Mutating a nanobody against a KTSC domain protein

The starting design is a nanobody that rests against the helices and adjoining loops of a KTSC domain-containing protein from Pseudomonadota, using all three CDR loops and part of its framework. Every structure and binding change here is computed, not measured.

Target: MRRVESSSIETVSYDHETRRLYLRFTGSGKAYVYYDVPSSIFDELMRAESKGGFVNTMIKGSYDYRRL

Starting nanobody: EVQLVESGGGLVQPGRSLTLSCAASGFAVSDRIMGWYRQAPGKQRELVAAINKGRPYPADSVKGRFTISRDNAKNSIYLQMNSLRPEDTALYYCAAFSRYSDDSYWGQGTQVTVSS

In silico complex, binder last:
């Protein structure tokens, strides 16, 4: 699990074998798992300066998820 | 086989508008998450706007000024850039991401320079 520079995302973790993307949000402290996220999407998330913005545009609505 | 070709970049004065185009071949733009990225010298590339399942998502930094759109018949996406500022100066790339595989495709980029 990695802490990141973001106003809305506290930590990011990605399991390459299962393609599960784990996100924790700073404000709420809530954590989510997103399923079947390609590594190309994860790579661009990690490059993004606004990770919250990236999640809102590239991940939400594309992948099934569960609150942890 | 797969190509993304950007056009419409140029030199413009602050406060002006510019429209970028990206023509795709080898896949349907409706089948991908399509995006506009930009990269200024010495900086990491950043997502400017994306269109995903027909819904546009501008980045916060350009919200209200830039609008992404898609034309499925022309297999193209566009970026309408209004109220341009010097900090918008960058090489703008069109990108396509599979929702399911690790494939991604990137254009060569089109330069936008905003200067007096």
């Amino acid at each position: 699990m990695r802490r990141v520079e973001s106003s809305s995302i506290e930590t990011v973790s990605y399991d390459h074998e299962t393609r599960r993307l784990y996100l924790r949000f700073t404000g709420s402290g809530k954590a989510y798992v997103y399923y079947d996220v390609p590594s190309s999407i994860f790579d661009e998330l990690m490059r993004a300066e606004s990770k919250g913005g990236f999640v809102n545009t590239m991940i939400k609505g594309s992948y099934d998820y569960r609150r942890l | 086989e797969v190509q993304l070709v950007e056009s419409g970049g140029g030199l413009v004065q602050p406060g002006r508008s510019l429209t970028l185009s990206c023509a795709a071949s080898g896949f349907a733009v409706s089948d991908r998450i399509m995006g506009w990225y930009r990269q200024a010298p010495g900086k990491q590339r950043e997502l400017v706007a994306a269109i995903n399942k027909g819904r546009p998502y501008p980045a916060d930094s350009v919200k209200g000024r830039f609008t992404i759109s898609r034309d499925n018949a022309k297999n193209s996406i566009y970026l309408q850039m209004n109220s341009l500022r010097p900090e918008d100066t960058a090489l703008y790339y069109c990108a396509a991401f599979s929702r399911y595989s690790d494939d991604s495709y990137w254009g060569q980029g089109t330069q936008v320079t905003v200067s007096s």

Numbering is sequential along each chain, with no antibody scheme. The binder's Ile33, Leu47 and Phe97 gather around target Met58, while its Arg45 pairs with target Glu44. In CDR2, Asn52 hydrogen-bonds to target Ser62, and in CDR3, Asp102 reaches target Arg19, Ser39 and Ser40. Each mutant is built on the baseline, the best design so far, and compared with it.

Together, Ile33Thr, Phe97Leu and Asp102Lys are expected to weaken the complex greatly. The mutant cannot be placed reliably, so only the old contacts offer clues. Smaller side chains at 33 and 97 may cover target Met58 less well, and lysine puts a positive charge where aspartate paired with target Arg19.

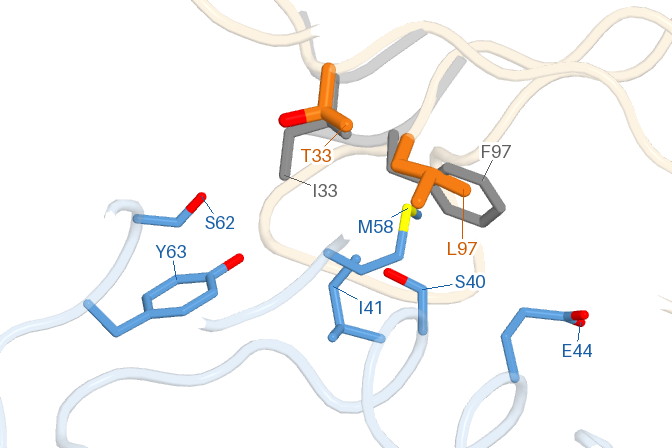
Phe97Leu and Ile33Thr laid onto the earlier pose near target Ile41, Glu44 and Met58, with old side chains gray, new ones orange and target residues blue. Dashes in these pictures mark polar contacts in a single prediction; some don't hold up in repeat predictions, and the text doesn't count them.

For Ile33Leu, Phe97Tyr and Asp102Tyr, the predicted verdict is strongly destabilizing for binding. Again no dependable pose emerges. Tyrosine might be too bulky for the spot beside target Ser39 where Asp102 hydrogen-bonds, but any of the three could be responsible.

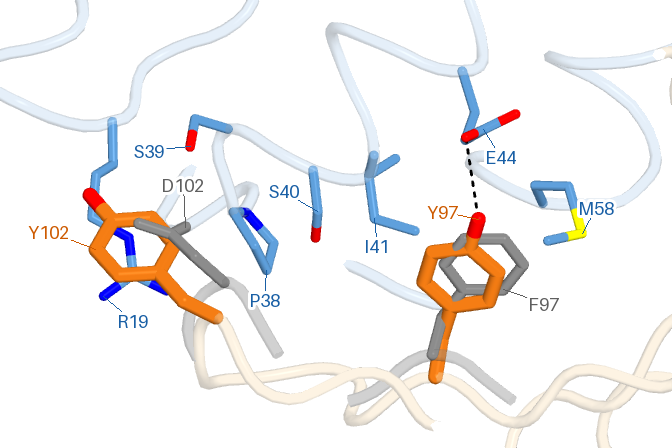
Phe97Tyr and Asp102Tyr with target Arg19, Ser39, Glu44 and Met58.

Swapping in Pro58Tyr is predicted to make the nanobody a stronger binder, and this becomes the baseline. Neither residue steadily touches the target, so the effect looks indirect. Removing proline may let CDR2 settle differently: neighboring Tyr57 gains packing and a hydrogen bond at target Ser50, and Asn52 now rests on target Met58, though some packing elsewhere is lost.

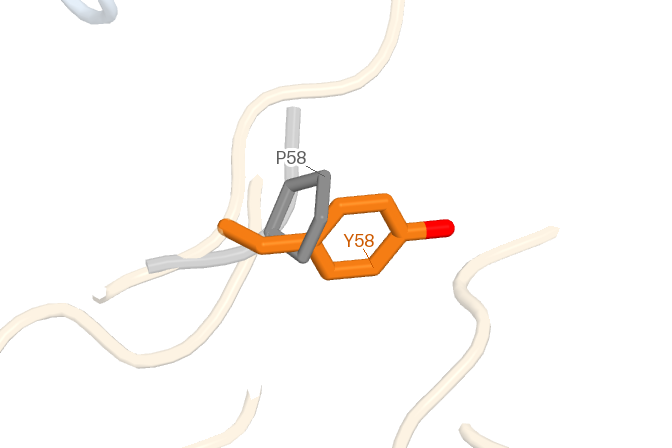
Pro58Tyr, with the old binder laid onto the new pose and no target residue close enough to draw.

Carrying Asn52Phe, Phe97Lys and Arg99Thr, the binder is predicted to attach less firmly. Lys97 gains a salt bridge to target Glu44, and Thr99 keeps the backbone bond to target Tyr63. The likelier cost is Phe52, whose ring cannot replace asparagine's hydrogen bonds to target Thr57 and Ser62.

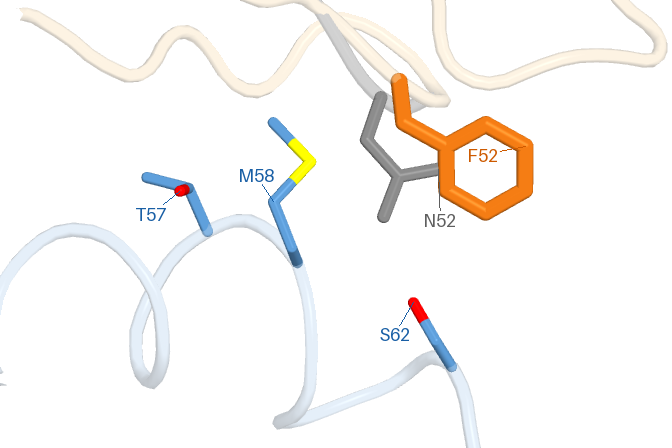
Asn52Phe with target Thr57, Met58 and Ser62.

The computed outcome of Tyr57Ser, Ser98Tyr and Asp102Thr is a large loss of binding. Tyr57 spreads across target Ser50, Gly53, Phe54 and Thr57 and bonds to the backbone of Glu49 and Ser50. Little serine keeps only the Thr57 contact, probably a major cost. Thr102 also loses the bonds to target Ser39, while position 98 stays marginal.

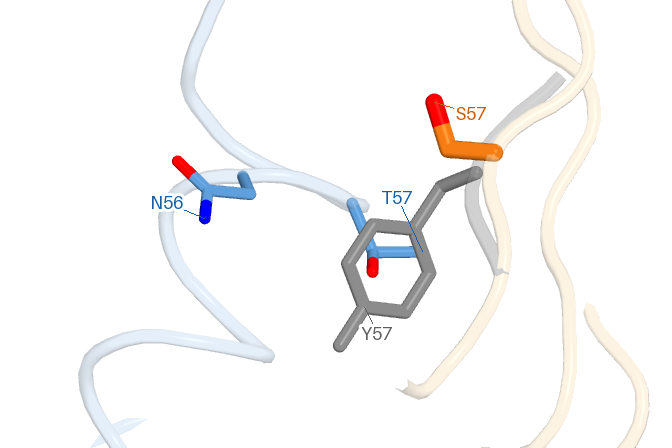
Tyr57Ser near target Asn56 and Thr57, with the old binder laid onto the new pose.

Asn52Glu, Phe97Arg and Tyr100Val are expected to weaken the complex severely. Without a trustworthy pose, their effects are hard to separate. One suspect is Glu52, which cannot donate the hydrogen bond that asparagine gives to the backbone of target Thr57.

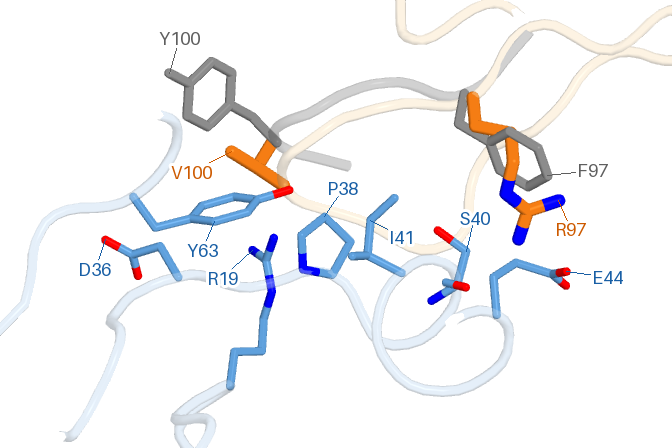
Phe97Arg and Tyr100Val laid onto the earlier pose, near target Arg19, Pro38 and Glu44.

For Arg55Lys, Pro56Thr and Tyr100Ser, the predicted verdict is stabilizing, and all three join the baseline. Arg55 only grazed the target, whereas Lys55 bonds to the backbone of target Asn56 and Lys60 and lies against Thr57. Thr56 adds a backbone bond to that same threonine, perhaps because replacing proline frees a backbone NH. Ser100 remains peripheral, so the CDR2 pair seems the likelier source.

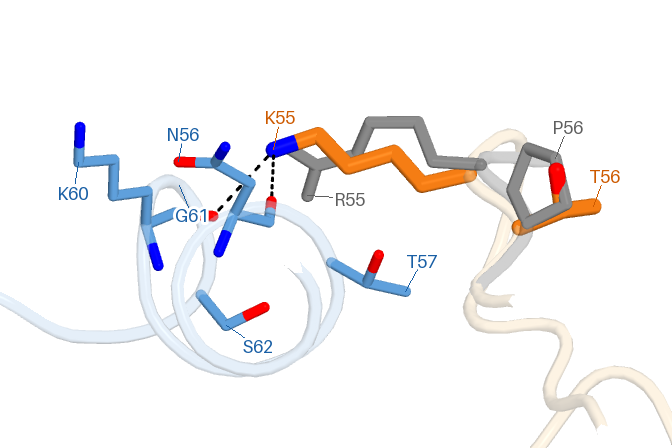
Arg55Lys and Pro56Thr with target Asn56, Thr57 and Lys60.

Swapping in Ala28Thr, Asp102Ser and Ser104Ile is predicted to leave a weaker binder. Ser102 keeps the hydrogen bonds to target Ser39 but loses the salt bridge to Arg19. Ile104 gains packing on target Ser40, and Thr28 sits off the interface. This mutant alone cannot tell us which change costs.

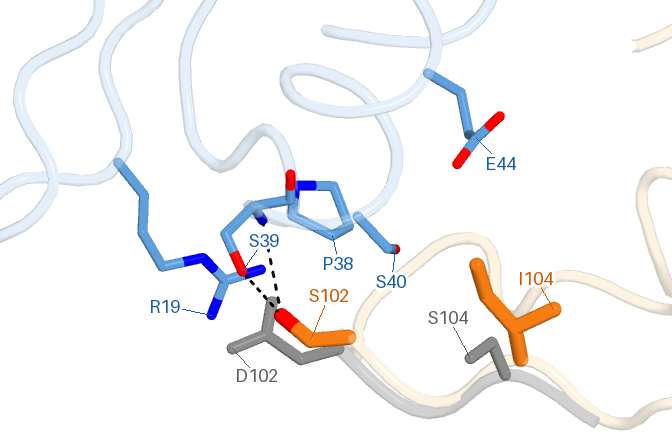
Asp102Ser and Ser104Ile with target Arg19, Ser39 and Ser40.

Carrying Asn52Ile, Tyr57Thr and Phe97Met, the binder is expected to attach far less firmly. Its placement is uncertain, but removing both the Asn52 amide and the Tyr57 ring plausibly undoes much of CDR2's grip.

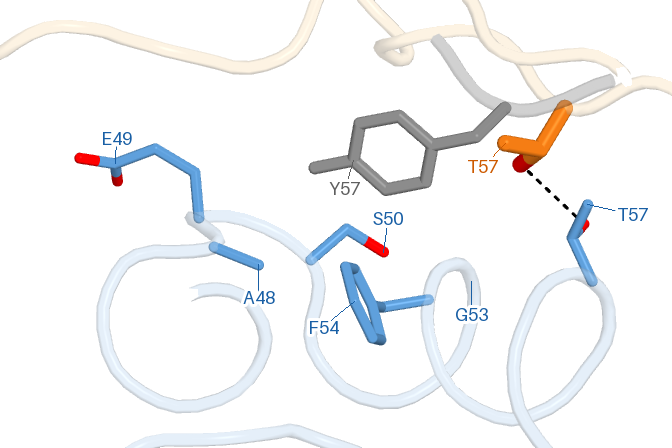
Tyr57Thr with target Ser50, Gly53, Phe54 and Thr57.

The modelled outcome of Asp102Ser alone is no real change in binding, so the baseline keeps aspartate. Serine preserves the bonds to target Ser39, and although the salt bridge to target Arg19 goes, the binder's Ser100 picks up a backbone bond to that arginine. Hydrogen bonding seems to matter more at 102 than charge.

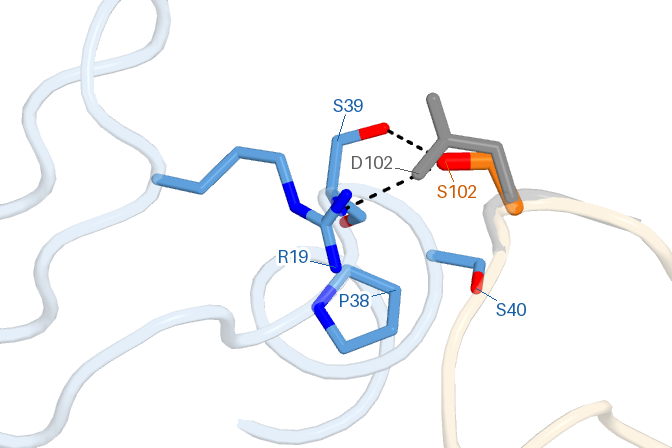
Asp102Ser with target Arg19, Pro38, Ser39 and Ser40.

Asn52Tyr is expected to weaken the complex sharply. Tyrosine still touches target Met58 but loses the bonds to Thr57 and Ser62. The damage spreads, with Lys55 letting go of target Asn56 and Thr56 losing its bond to target Thr57. This single mutation suggests that the compact asparagine helps seat the whole loop.

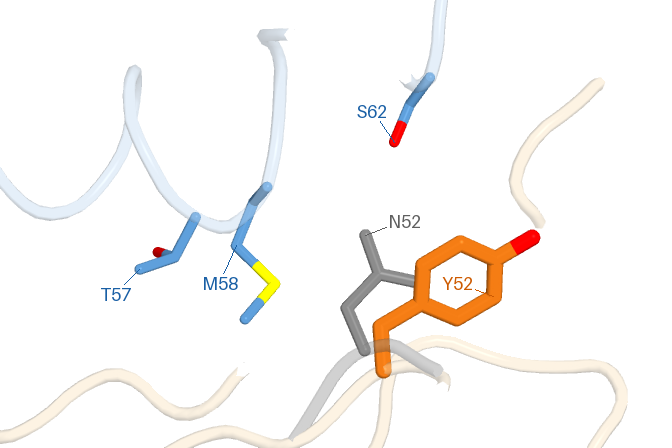
Asn52Tyr with target Thr57, Met58 and Ser62.

For Ala28Thr alone, the predicted verdict is neutral, and the baseline stands. Neither side chain at this CDR1 position makes lasting contact with the target.

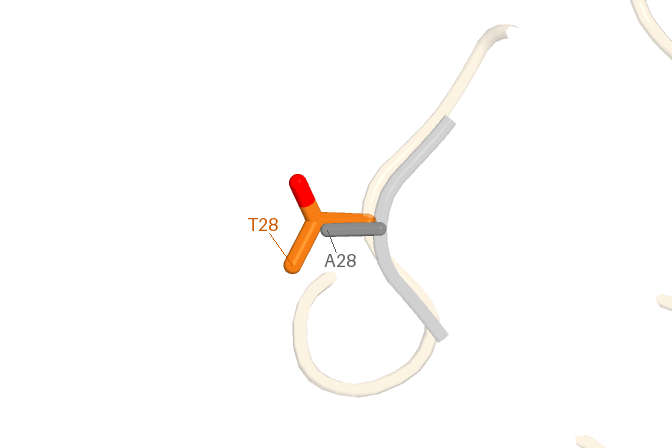
Ala28Thr, with no target residue near enough to draw.

Swapping in Lys55His, Thr56Asn and Arg99Asn is predicted to leave a much weaker binder. His55 still lies on target Thr57 but loses the bonds to Asn56 and Lys60, perhaps for lack of reach. The backbone bonds from position 56 to target Thr57 and from 99 to target Tyr63 also disappear, suggesting that both loops shift.

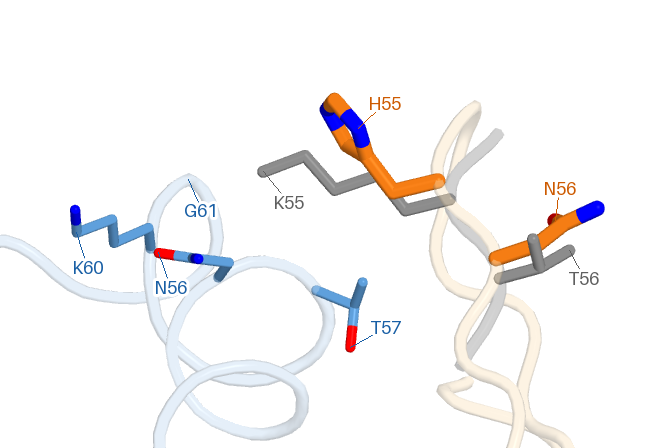
Lys55His and Thr56Asn with target Asn56, Thr57 and Lys60.

Carrying Lys55Glu, Ser98Gly and Ser100Thr, the binder is expected to attach less firmly. Glutamate cannot donate hydrogen bonds to backbone carbonyls, which probably explains the lost links to target Asn56 and Lys60. The binder's Thr56 loses its bond too. Gly98 stays marginal, and a new backbone bond from Thr100 to target Arg19 apparently does not compensate.

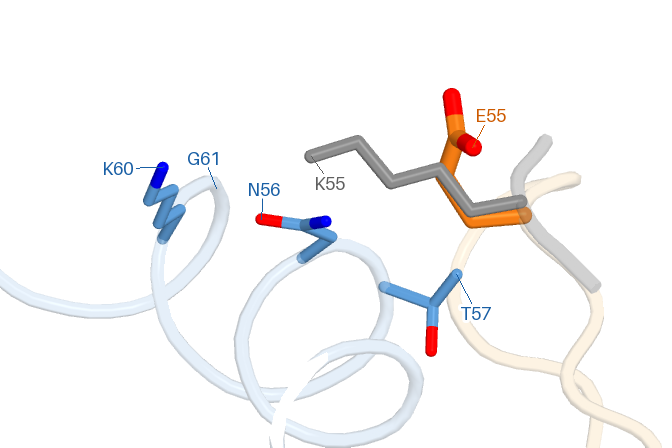
Lys55Glu with target Asn56, Thr57 and Lys60.

The computed outcome of Arg32Tyr, Ser100Thr and Ser104Ile is no real change in binding, and none is kept. Tyr32 is off the interface, Thr100 only brushes target Pro38, and Ile104 again meets target Ser40. Ala28Thr, Asp102Ser and Ser104Ile have now each appeared in a neutral mutant, so their joint loss has no clear explanation in the contacts.

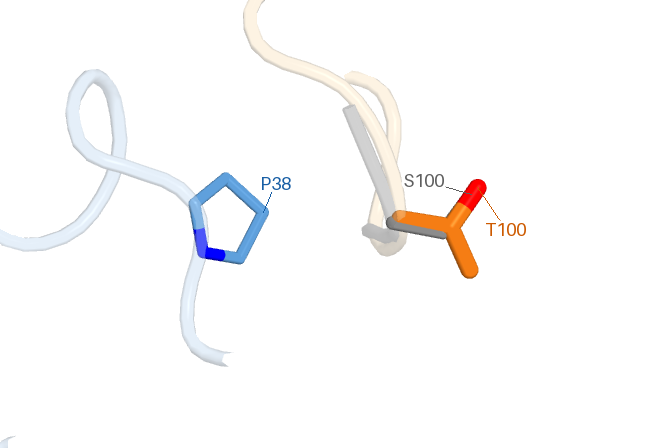
Ser100Thr beside target Pro38.

Asp31Ser, Phe97Arg and Ser104Thr are expected to strengthen the complex, and they enter the baseline. Arg97 packs against target Glu44 as phenylalanine did and adds a salt bridge. The binder's Arg45 gives up its own bridge to Glu44 but also escapes the like charge of target Arg47. Asp102 loses its bridge to target Arg19 and gains a bond to Ser40. Since Ser31 and Thr104 make no steady contact, arginine is the probable contributor. The earlier losing mutants with a positive charge at 97 both also replaced Asn52, which may have masked a benefit.

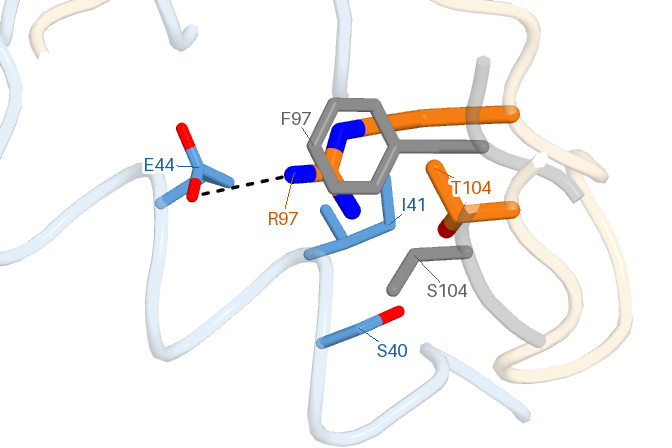
Phe97Arg and Ser104Thr with target Ser40, Ile41 and Glu44.

For Arg97Ser, Ser100Trp and Asp102Tyr, the predicted verdict is strongly destabilizing. Ser97 no longer reaches target Glu44. Trp100 trades a backbone bond to target Arg19 for packing on Tyr63, and Tyr102 trades the bonds to target Ser39 and Ser40 for packing on Pro38 and Ser39. Aromatic bulk seems a poor substitute for these polar links.

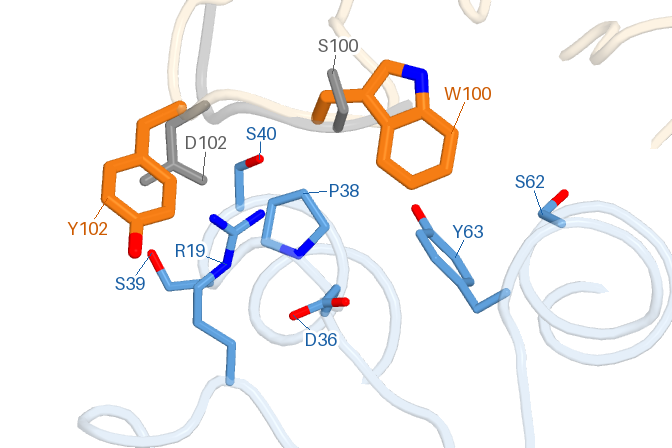
Asp102Tyr and Ser100Trp with target Arg19, Ser39, Ser40 and Tyr63.

Swapping in Tyr58Pro, Arg97Gln and Asp102Glu is predicted to leave a far weaker binder. Gln97 finds target Ser40 and Ile41 but forfeits the Glu44 salt bridge, while Glu102 keeps most of aspartate's bonds. The binder's Lys55 and Thr56 lose their hydrogen bonds, consistent with proline at 58 constraining CDR2 unfavorably.

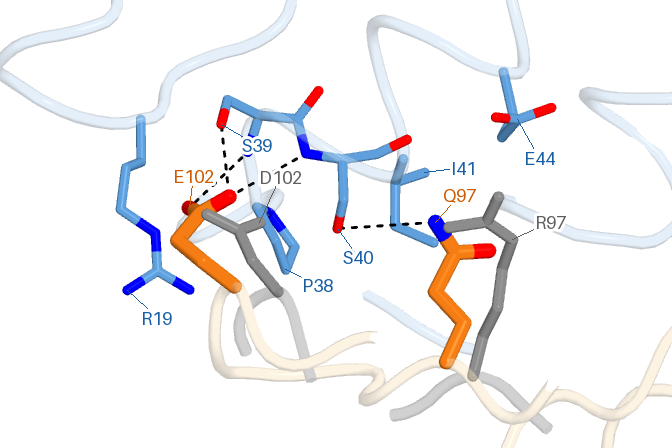
Asp102Glu and Arg97Gln with target Ser39, Ser40, Ile41 and Glu44.

The best design overall carries Asp31Ser, Arg55Lys, Pro56Thr, Pro58Tyr, Phe97Arg, Tyr100Ser and Ser104Thr. It is predicted to bind far better than the start, with a confidently modelled interface.

Final nanobody: EVQLVESGGGLVQPGRSLTLSCAASGFAVSSRIMGWYRQAPGKQRELVAAINKGKTYYADSVKGRFTISRDNAKNSIYLQMNSLRPEDTALYYCAARSRSSDDTYWGQGTQVTVSS

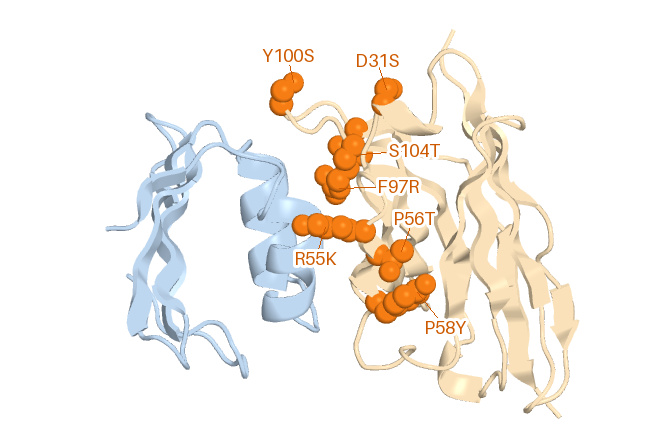
The final complex, with the target pale blue, the binder pale orange and the mutated side chains as orange spheres.

The predictions favor a binder whose CDR2 hydrogen-bonds to the target's exposed backbone. That means a compact asparagine at 52 for target Thr57 and Ser62, lysine at 55 for target Asn56 and Lys60, and a broad tyrosine at 57 lying across target Ser50, Gly53 and Phe54. Threonine at 56 and tyrosine at 58 appear to support this fit, while the binder's Ile33 and Leu47 cover target Met58 and Phe54.

In CDR3, they favor a long, positive side chain at 97 facing target Glu44, and a small hydrogen-bonding one at 102, aspartate or serine, beside target Ser39. They argue against aromatic rings at 52 and proline at 58. Less directly, because those mutations came in groups, they also argue against shrinking Tyr57, putting histidine or glutamate at 55, and adding bulk at 102.